# Fitting a nanobody to adenosylmethionine decarboxylase

The surface this nanobody covers is a patch of helix, strand and loop on adenosylmethionine decarboxylase from Hyphomicrobiales. Much of it is hydrophobic, with charged and polar side chains scattered around it.

The target, which may be one domain of the enzyme: MNNARFLTDSRRIIKALRQASKDAHANLLAVHHHIFTPDGGVTAFALLAESHISIHTWPESSYAALDIFMCGACDPLACLPALTSALLPSRLVITRVMRGIASCEALALASD

The starting nanobody: EVQLVESGGGLVQAGGSLRLSCVASGIILREHVIAWYRQPPGNERDWVATIDSRSTAYADSVKGRFTVSRDNAKNTLYLQMNSLEPEDTATYYCWDLQNNIWGQGTLVTVSS

Structure prediction before any mutation:
Amino acid sequence: MNNARFLTDSRRIIKALRQASKDAHANLLAVHHHIFTPDGGVTAFALLAESHISIHTWPESSYAALDIFMCGACDPLACLPALTSALLPSRLVITRVMRGIASCEALALASD
Amino acid sequence: EVQLVESGGGLVQAGGSLRLSCVASGIILREHVIAWYRQPPGNERDWVATIDSRSTAYADSVKGRFTVSRDNAKNTLYLQMNSLEPEDTATYYCWDLQNNIWGQGTLVTVSS
């Protein structure tokens, strides 16, 4: 579903970021967000120890982009249930990237 | 056309085991992020496990009891369920997150 209603729901998005961090057993340090006028797009960022999760929504385009970057024992796959439940995307494009010489992985997600 | 077909469900006594299969056509499973979900009677779908080319993540409620594996030659994903309990009773689905395609589901009933 590409329903613009969910793309403007900052409380739902923030709750999803907290749950995704918990599911991945990540050390959540802070969550920040901003709501843009007039379309209600949300930028939200979960600051984690040596990791992060970000989401940007464009309700006017029925589009969202997410980045999940995690190092160490945390697995970004564990974040997907909470994030997909919050956005209910009709289609999800996933790009997976290994980074650096350490065990860091990024998942870049786009919903349309 | 992408299709996912689950099988292997049935009636089993508590403490027993079952292995579910998810056979894919129209995609190459190892190139996609695939999840197992379950829907208990009268409830919403709950996440069980997610697998990509590299790793598998599990919901806390099934860790240590359930194992996902993949047979690339058969383009088939497996869910090995051990130490089953009545609360594991549900219809089990596989889901291609990238194409947003669900299988039809296979019913697992765990009796006491």

Residues are numbered sequentially along each chain, with no antibody scheme. On the target, a helix supplies L77, A78, L80, P81 and T84, strand residues include L92, I94, R96 and M98, and loops add H25, D75, P89, S90 and R91.

Every structure here, and every gain, loss or tie, is estimated by computation rather than measured. Each variant carries one or two substitutions in the binder and is compared with the reference, the best design up to that point.

## T50->G/S55->M

The variant T50->G/S55->M is far inferior by the score. In the starting CDR2, T50 rests against target L77 and S55 hydrogen-bonds to target D75. Glycine removes the first side chain, and methionine cannot replace the hydroxyl of the second. Either loss could matter, and the variant has no reliable placement on the target.

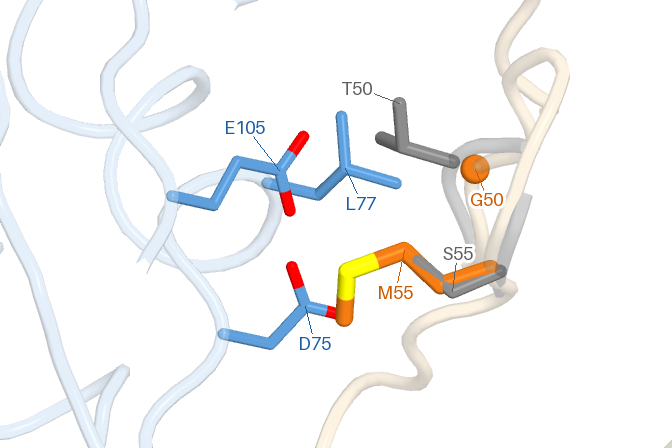
T50->G/S55->M laid onto the reference pose near target D75, L77 and E105, with old side chains gray, new ones orange and target residues blue. These views use one predicted model apiece and draw its polar contacts as dashes; only those that persist from model to model count as bonds in the text.

## S55->W/Q98->E

By the score, S55->W/Q98->E is also far inferior. A bulky ring replaces the serine bonded to target D75, while a negative charge arrives in CDR3 where Q98 lies against the hydrophobic target I94. Both look like awkward matches, though the binding mode is too uncertain to confirm either.

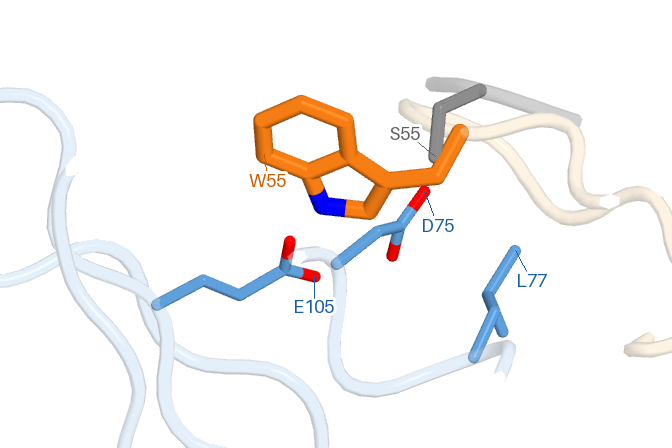
S55->W laid onto the reference pose near target D75, L77 and E105.

## L97->W

L97->W is inferior by the score. The CDR3 leucine makes a hydrophobic contact with target L80. Tryptophan is hydrophobic too, but may be too large for the space, and the model no longer settles on a clear complex.

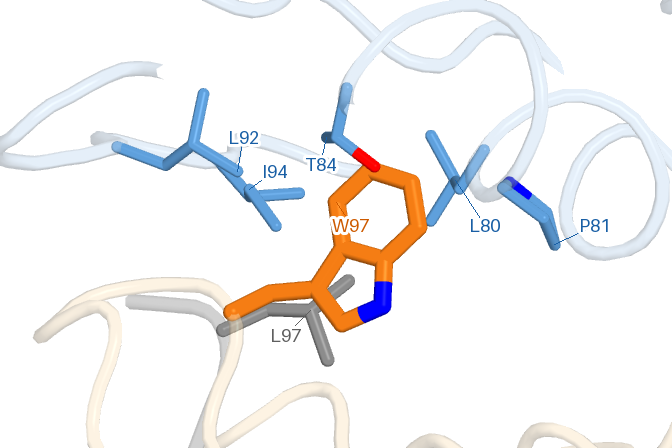
L97->W with target L80, P81, T84, L92 and I94.

## V33->L/R54->Y

Together, V33->L/R54->Y give a variant that is inferior by the score. V33 in CDR1 touches target I94, and R54 in CDR2 lies along target M98. Leucine lengthens one side chain, and tyrosine swaps a flexible cation for a ring. With no dependable structure, the cause stays open.

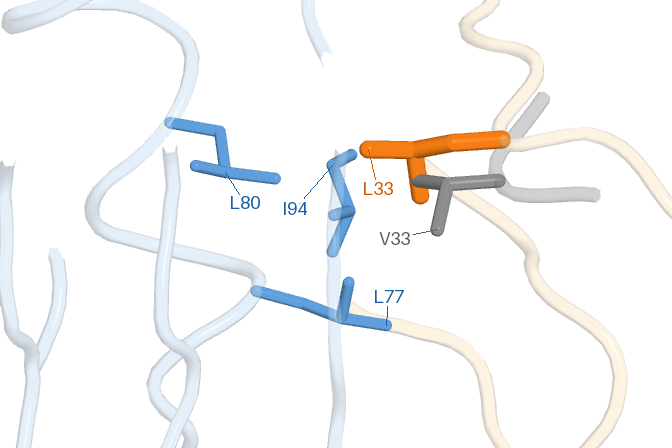
V33->L with target L77, L80 and I94.

## N100->G

With N100->G, the design is inferior by the score. This CDR3 asparagine hydrogen-bonds to the backbone of target P89 and sits against S90. Glycine gives up that side chain and adds flexibility, which may be why the pose becomes uncertain.

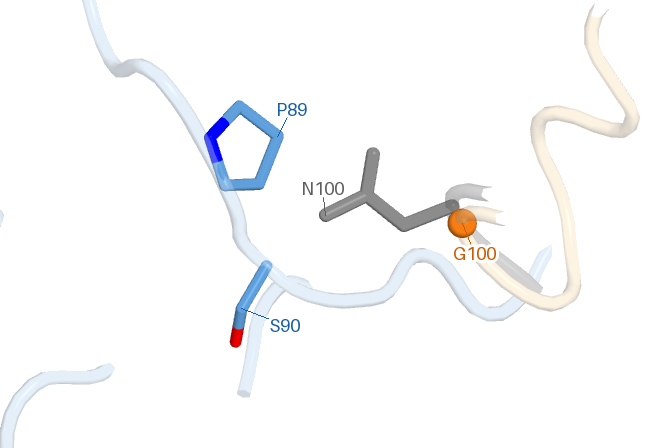
N100->G with target P89 and S90.

## D52->N

D52->N proves inferior by the score. In CDR2, D52 contacts target L77 and forms a salt bridge with target R96. Asparagine keeps nearly the same shape without the charge, yet the binder cannot be placed with confidence. This suggests that the charge itself matters.

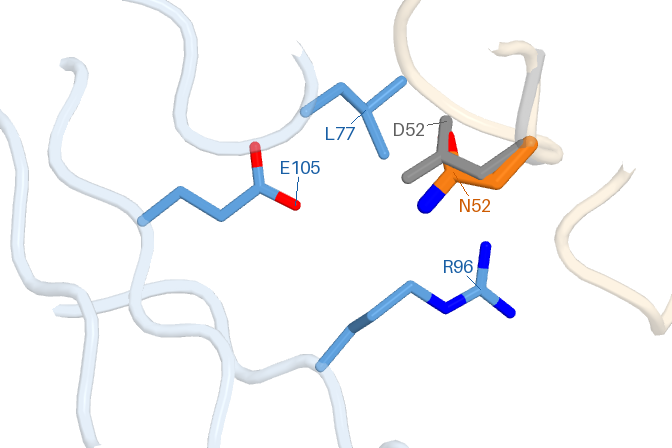
D52->N laid onto the reference pose near target L77, R96 and E105.

## W95->Y

W95->Y is far superior by the score and becomes the reference. The tryptophan, at the base of CDR3, leans on target T84, whereas the smaller tyrosine makes no consistent contact with the target. Elsewhere, binder R54 gains a contact with target R96, and binder N100 loses its hydrogen bond to P89. These shifts do not readily explain so large a gain, though a smaller ring might let the binder settle more comfortably.

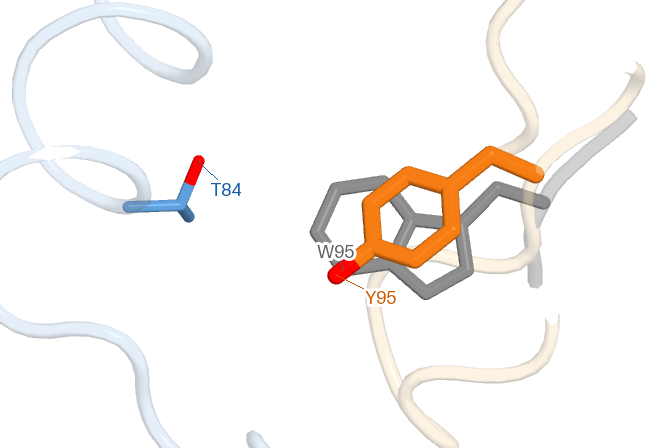
W95->Y with target T84.

## A57->E/L97->G

Against the new reference, A57->E/L97->G is far inferior by the score. A57 in CDR2 nestles against target L77 and A78, so glutamate would bring bulk and charge to a nonpolar spot near the acidic D75. Glycine removes the side chain that meets target L80. No trustworthy pose emerges, and either change could be responsible.

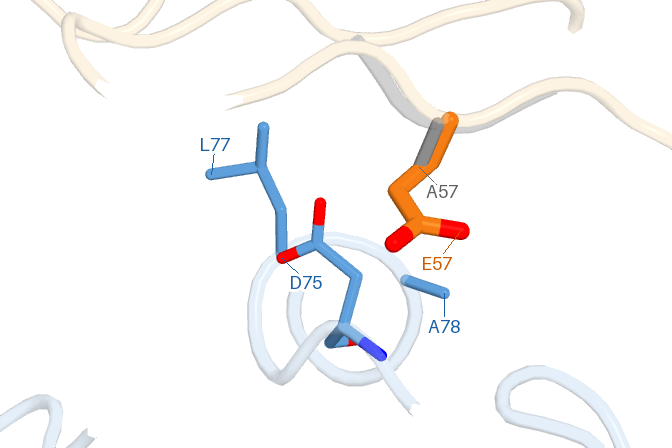
A57->E laid onto the reference pose near target D75, L77 and A78.

## S55->I

On its own, S55->I is far inferior by the score. In the current reference, the serine hydrogen-bonds to both D75 and R96 of the target. Isoleucine puts a branched hydrocarbon beside those charges, a plausible reason why the predicted complex loses definition.

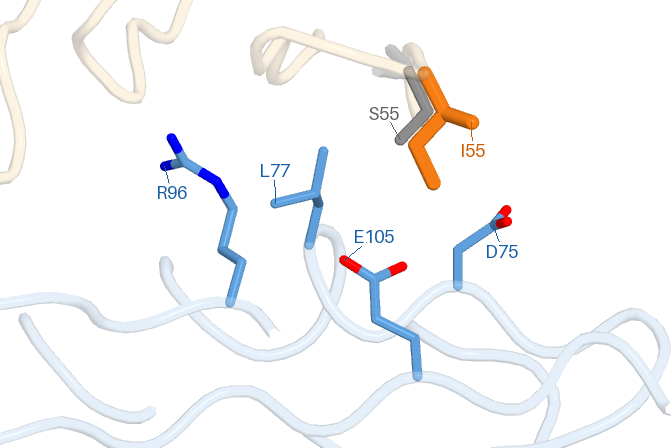
S55->I with target D75, L77, R96 and E105.

## S55->T/N100->D

The pair S55->T/N100->D is inferior by the score. Threonine keeps the hydrogen bond to target D75 but loses the one to R96, while aspartate contacts target S90 as the asparagine does. The missing bond may explain the decline, but the added negative charge could contribute as well.

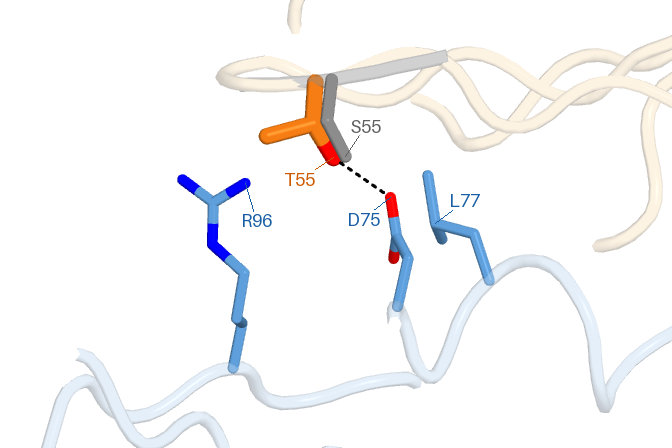
S55->T with target D75, L77 and R96.

## A57->T/L97->S

By the score, A57->T/L97->S is far inferior. Threonine adds a polar branch where alanine fits against target L77 and A78, and serine replaces the leucine touching target L80. Both bring hydroxyls to nonpolar contacts, but the unresolved pose leaves their separate effects unknown.

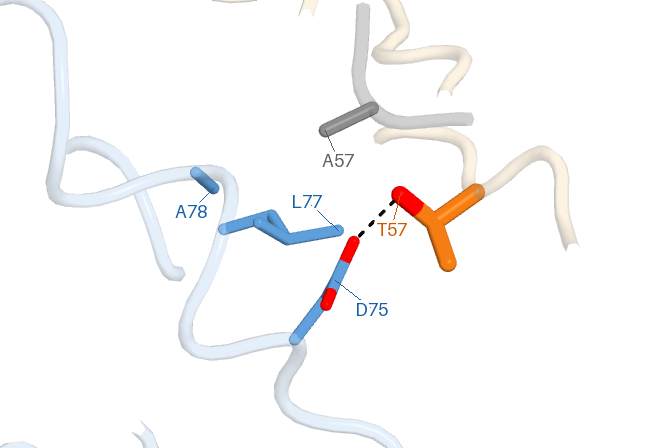
A57->T with target D75, L77 and A78.

## L97->I/N100->Y

L97->I/N100->Y comes out far inferior by the score. Isoleucine reshapes the side chain next to target L80, and tyrosine puts a large ring where asparagine meets target S90. The binder's position becomes unclear. Crowding is one possibility, though neither substitution is tested alone.

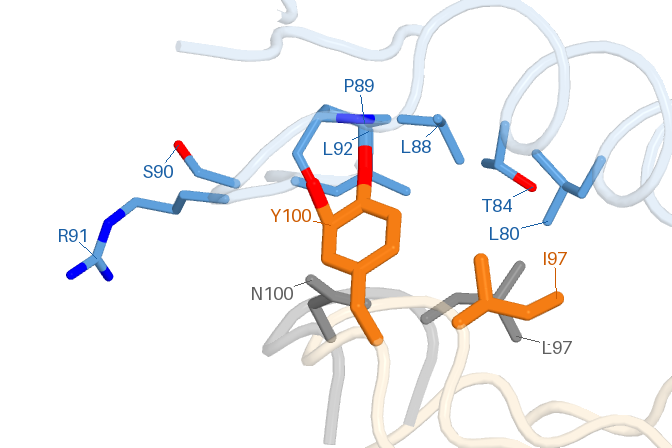
L97->I/N100->Y with target L80, T84 and the stretch from L88 to L92.

## T56->A/N99->S

T56->A/N99->S is superior by the score, and both substitutions are carried forward. In CDR2, position 56 only grazes target D75 and L77, before and after. In CDR3, N99 brushes target S90 and R91, while serine brushes S90 alone. Both changes trim side chains at the rim of the interface, but such faint contacts explain little of the gain.

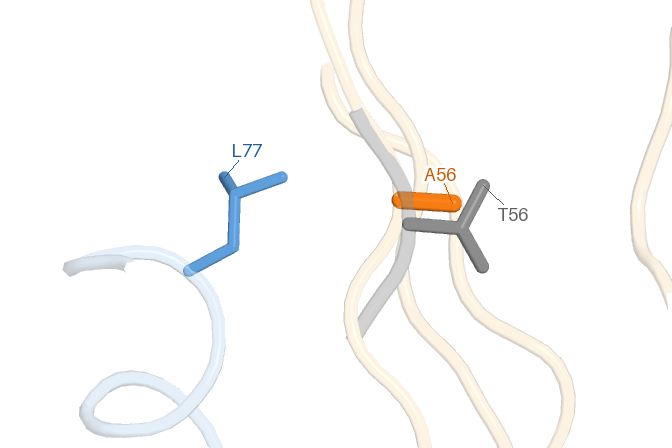
T56->A with target L77.

## D52->F

D52->F is far inferior by the score. The salt bridge to target R96 disappears and the binder adopts a different pose, with the phenylalanine against target D75, L77, A78 and P81. Those new contacts apparently do not compensate. As with asparagine, removing the negative charge here goes with a poorer prediction.

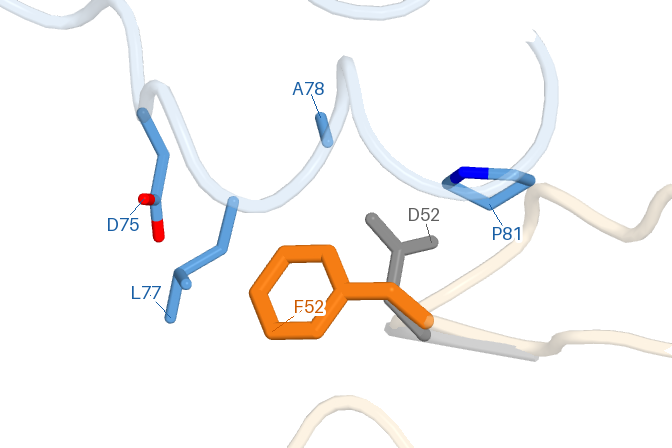
D52->F with the old binder laid onto the new pose, near target D75, L77, A78 and P81.

## E31->D

E31->D is about level with the reference by the score and is not kept. Neither side chain at this CDR1 position holds a lasting contact with the target, so shortening it while preserving the charge would be expected to do little.

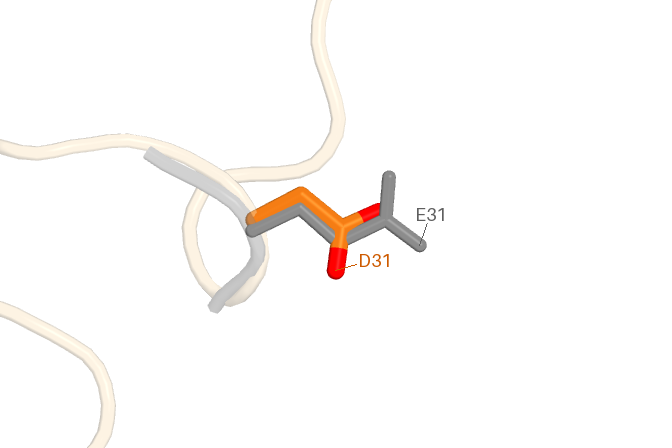
E31->D, with no target residue close enough to be drawn.

## L97->V/Q98->N

The variant L97->V/Q98->N is superior by the score and takes over as the reference. Position 97 changes partners, from target L80 with leucine to target I94 with valine. Asparagine keeps the glutamine's contact with I94 and its backbone-to-backbone hydrogen bond with target L92. Binder A57 also gains a contact with target D75. The shorter pair may fit CDR3 more neatly against the strand, although the credit cannot be divided.

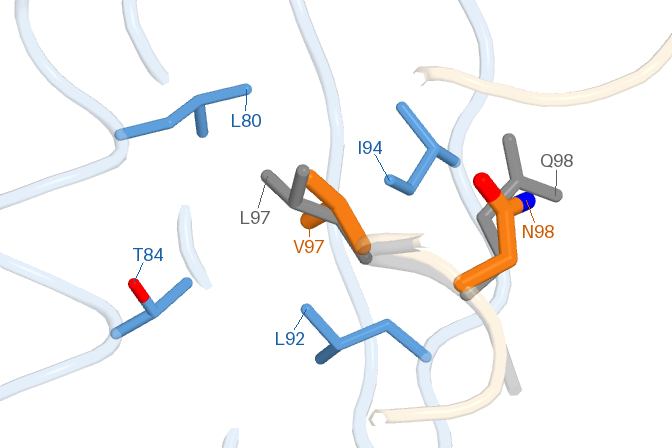
L97->V/Q98->N with target L80, T84, L92 and I94.

## S55->R

S55->R is inferior by the score. Arginine trades the serine's hydrogen bonds to target D75 and R96 for salt bridges with target D75 and E105, and binder S53 picks up a hydrogen bond to R96. However, binder D52 loses its close fit against R96 and ends up near the like-charged E105, while binder A57 loses touch with D75. The disturbance to CDR2 seems to outweigh the new charge pairs.

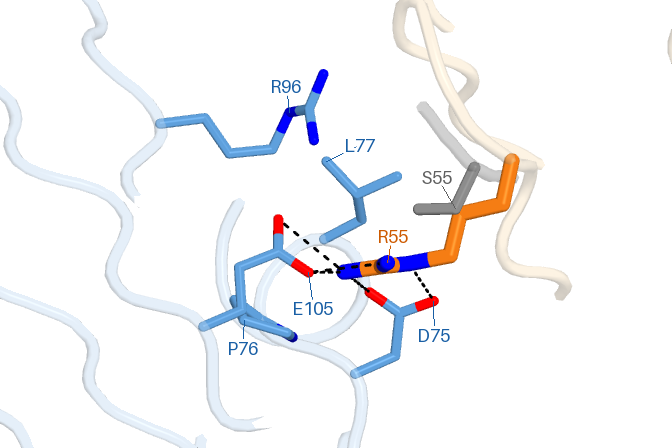
S55->R with target D75, P76, L77, R96 and E105.

## V33->W/S55->Q

With V33->W/S55->Q, the design is far inferior by the score. Tryptophan is much larger than the valine touching target I94. Glutamine can form hydrogen bonds, but is perhaps too long to reproduce the serine's links to target D75 and R96. No convincing complex is predicted, so the two effects remain entangled.

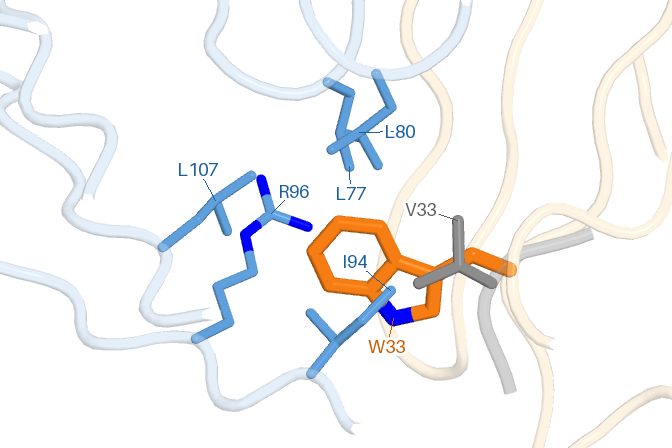
V33->W with target L77, L80, I94, R96 and L107.

## What this target wants from a binder

The best design overall carries T56->A/W95->Y/L97->V/Q98->N/N99->S. It is far superior to the start by the score, and its interface is predicted with confidence.

Its sequence: EVQLVESGGGLVQAGGSLRLSCVASGIILREHVIAWYRQPPGNERDWVATIDSRSAAYADSVKGRFTVSRDNAKNTLYLQMNSLEPEDTATYYCYDVNSNIWGQGTLVTVSS

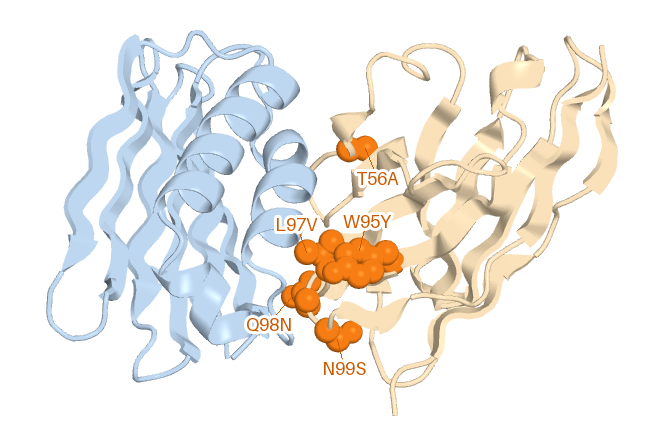
The whole final complex, with the target pale blue, the binder pale orange and side chains that differ from the start as orange spheres.

In CDR2, the predictions favor a negative charge at 52 to pair with target R96, and a serine at 55 to hydrogen-bond with D75 and R96. Every replacement tried at either position fares worse, though several at 55 come with a second change. Binder T50 and A57 cover target L77, and R54 lies along R96 and M98. In the framework, W47 meets target A78 and P81, and D60 hydrogen-bonds to H25, but neither is varied.

Around target I94, the favored design uses compact side chains: V33, V97 and N98, whose backbone bonds to target L92. Binder N100 touches target S90 and again hydrogen-bonds to the backbone of P89. Tyrosine is strongly favored over tryptophan at 95, and the smaller A56 and S99 are favored as a pair.

The predictions argue against neutralizing 52, enlarging 55, placing tryptophan at 97 or stripping the side chain from 100. Added bulk at 33 or 57 also looks unpromising, on evidence from paired substitutions only. On this surface, the computed gains come from preserving the polar contacts of CDR2 and modestly shrinking side chains, mostly in CDR3.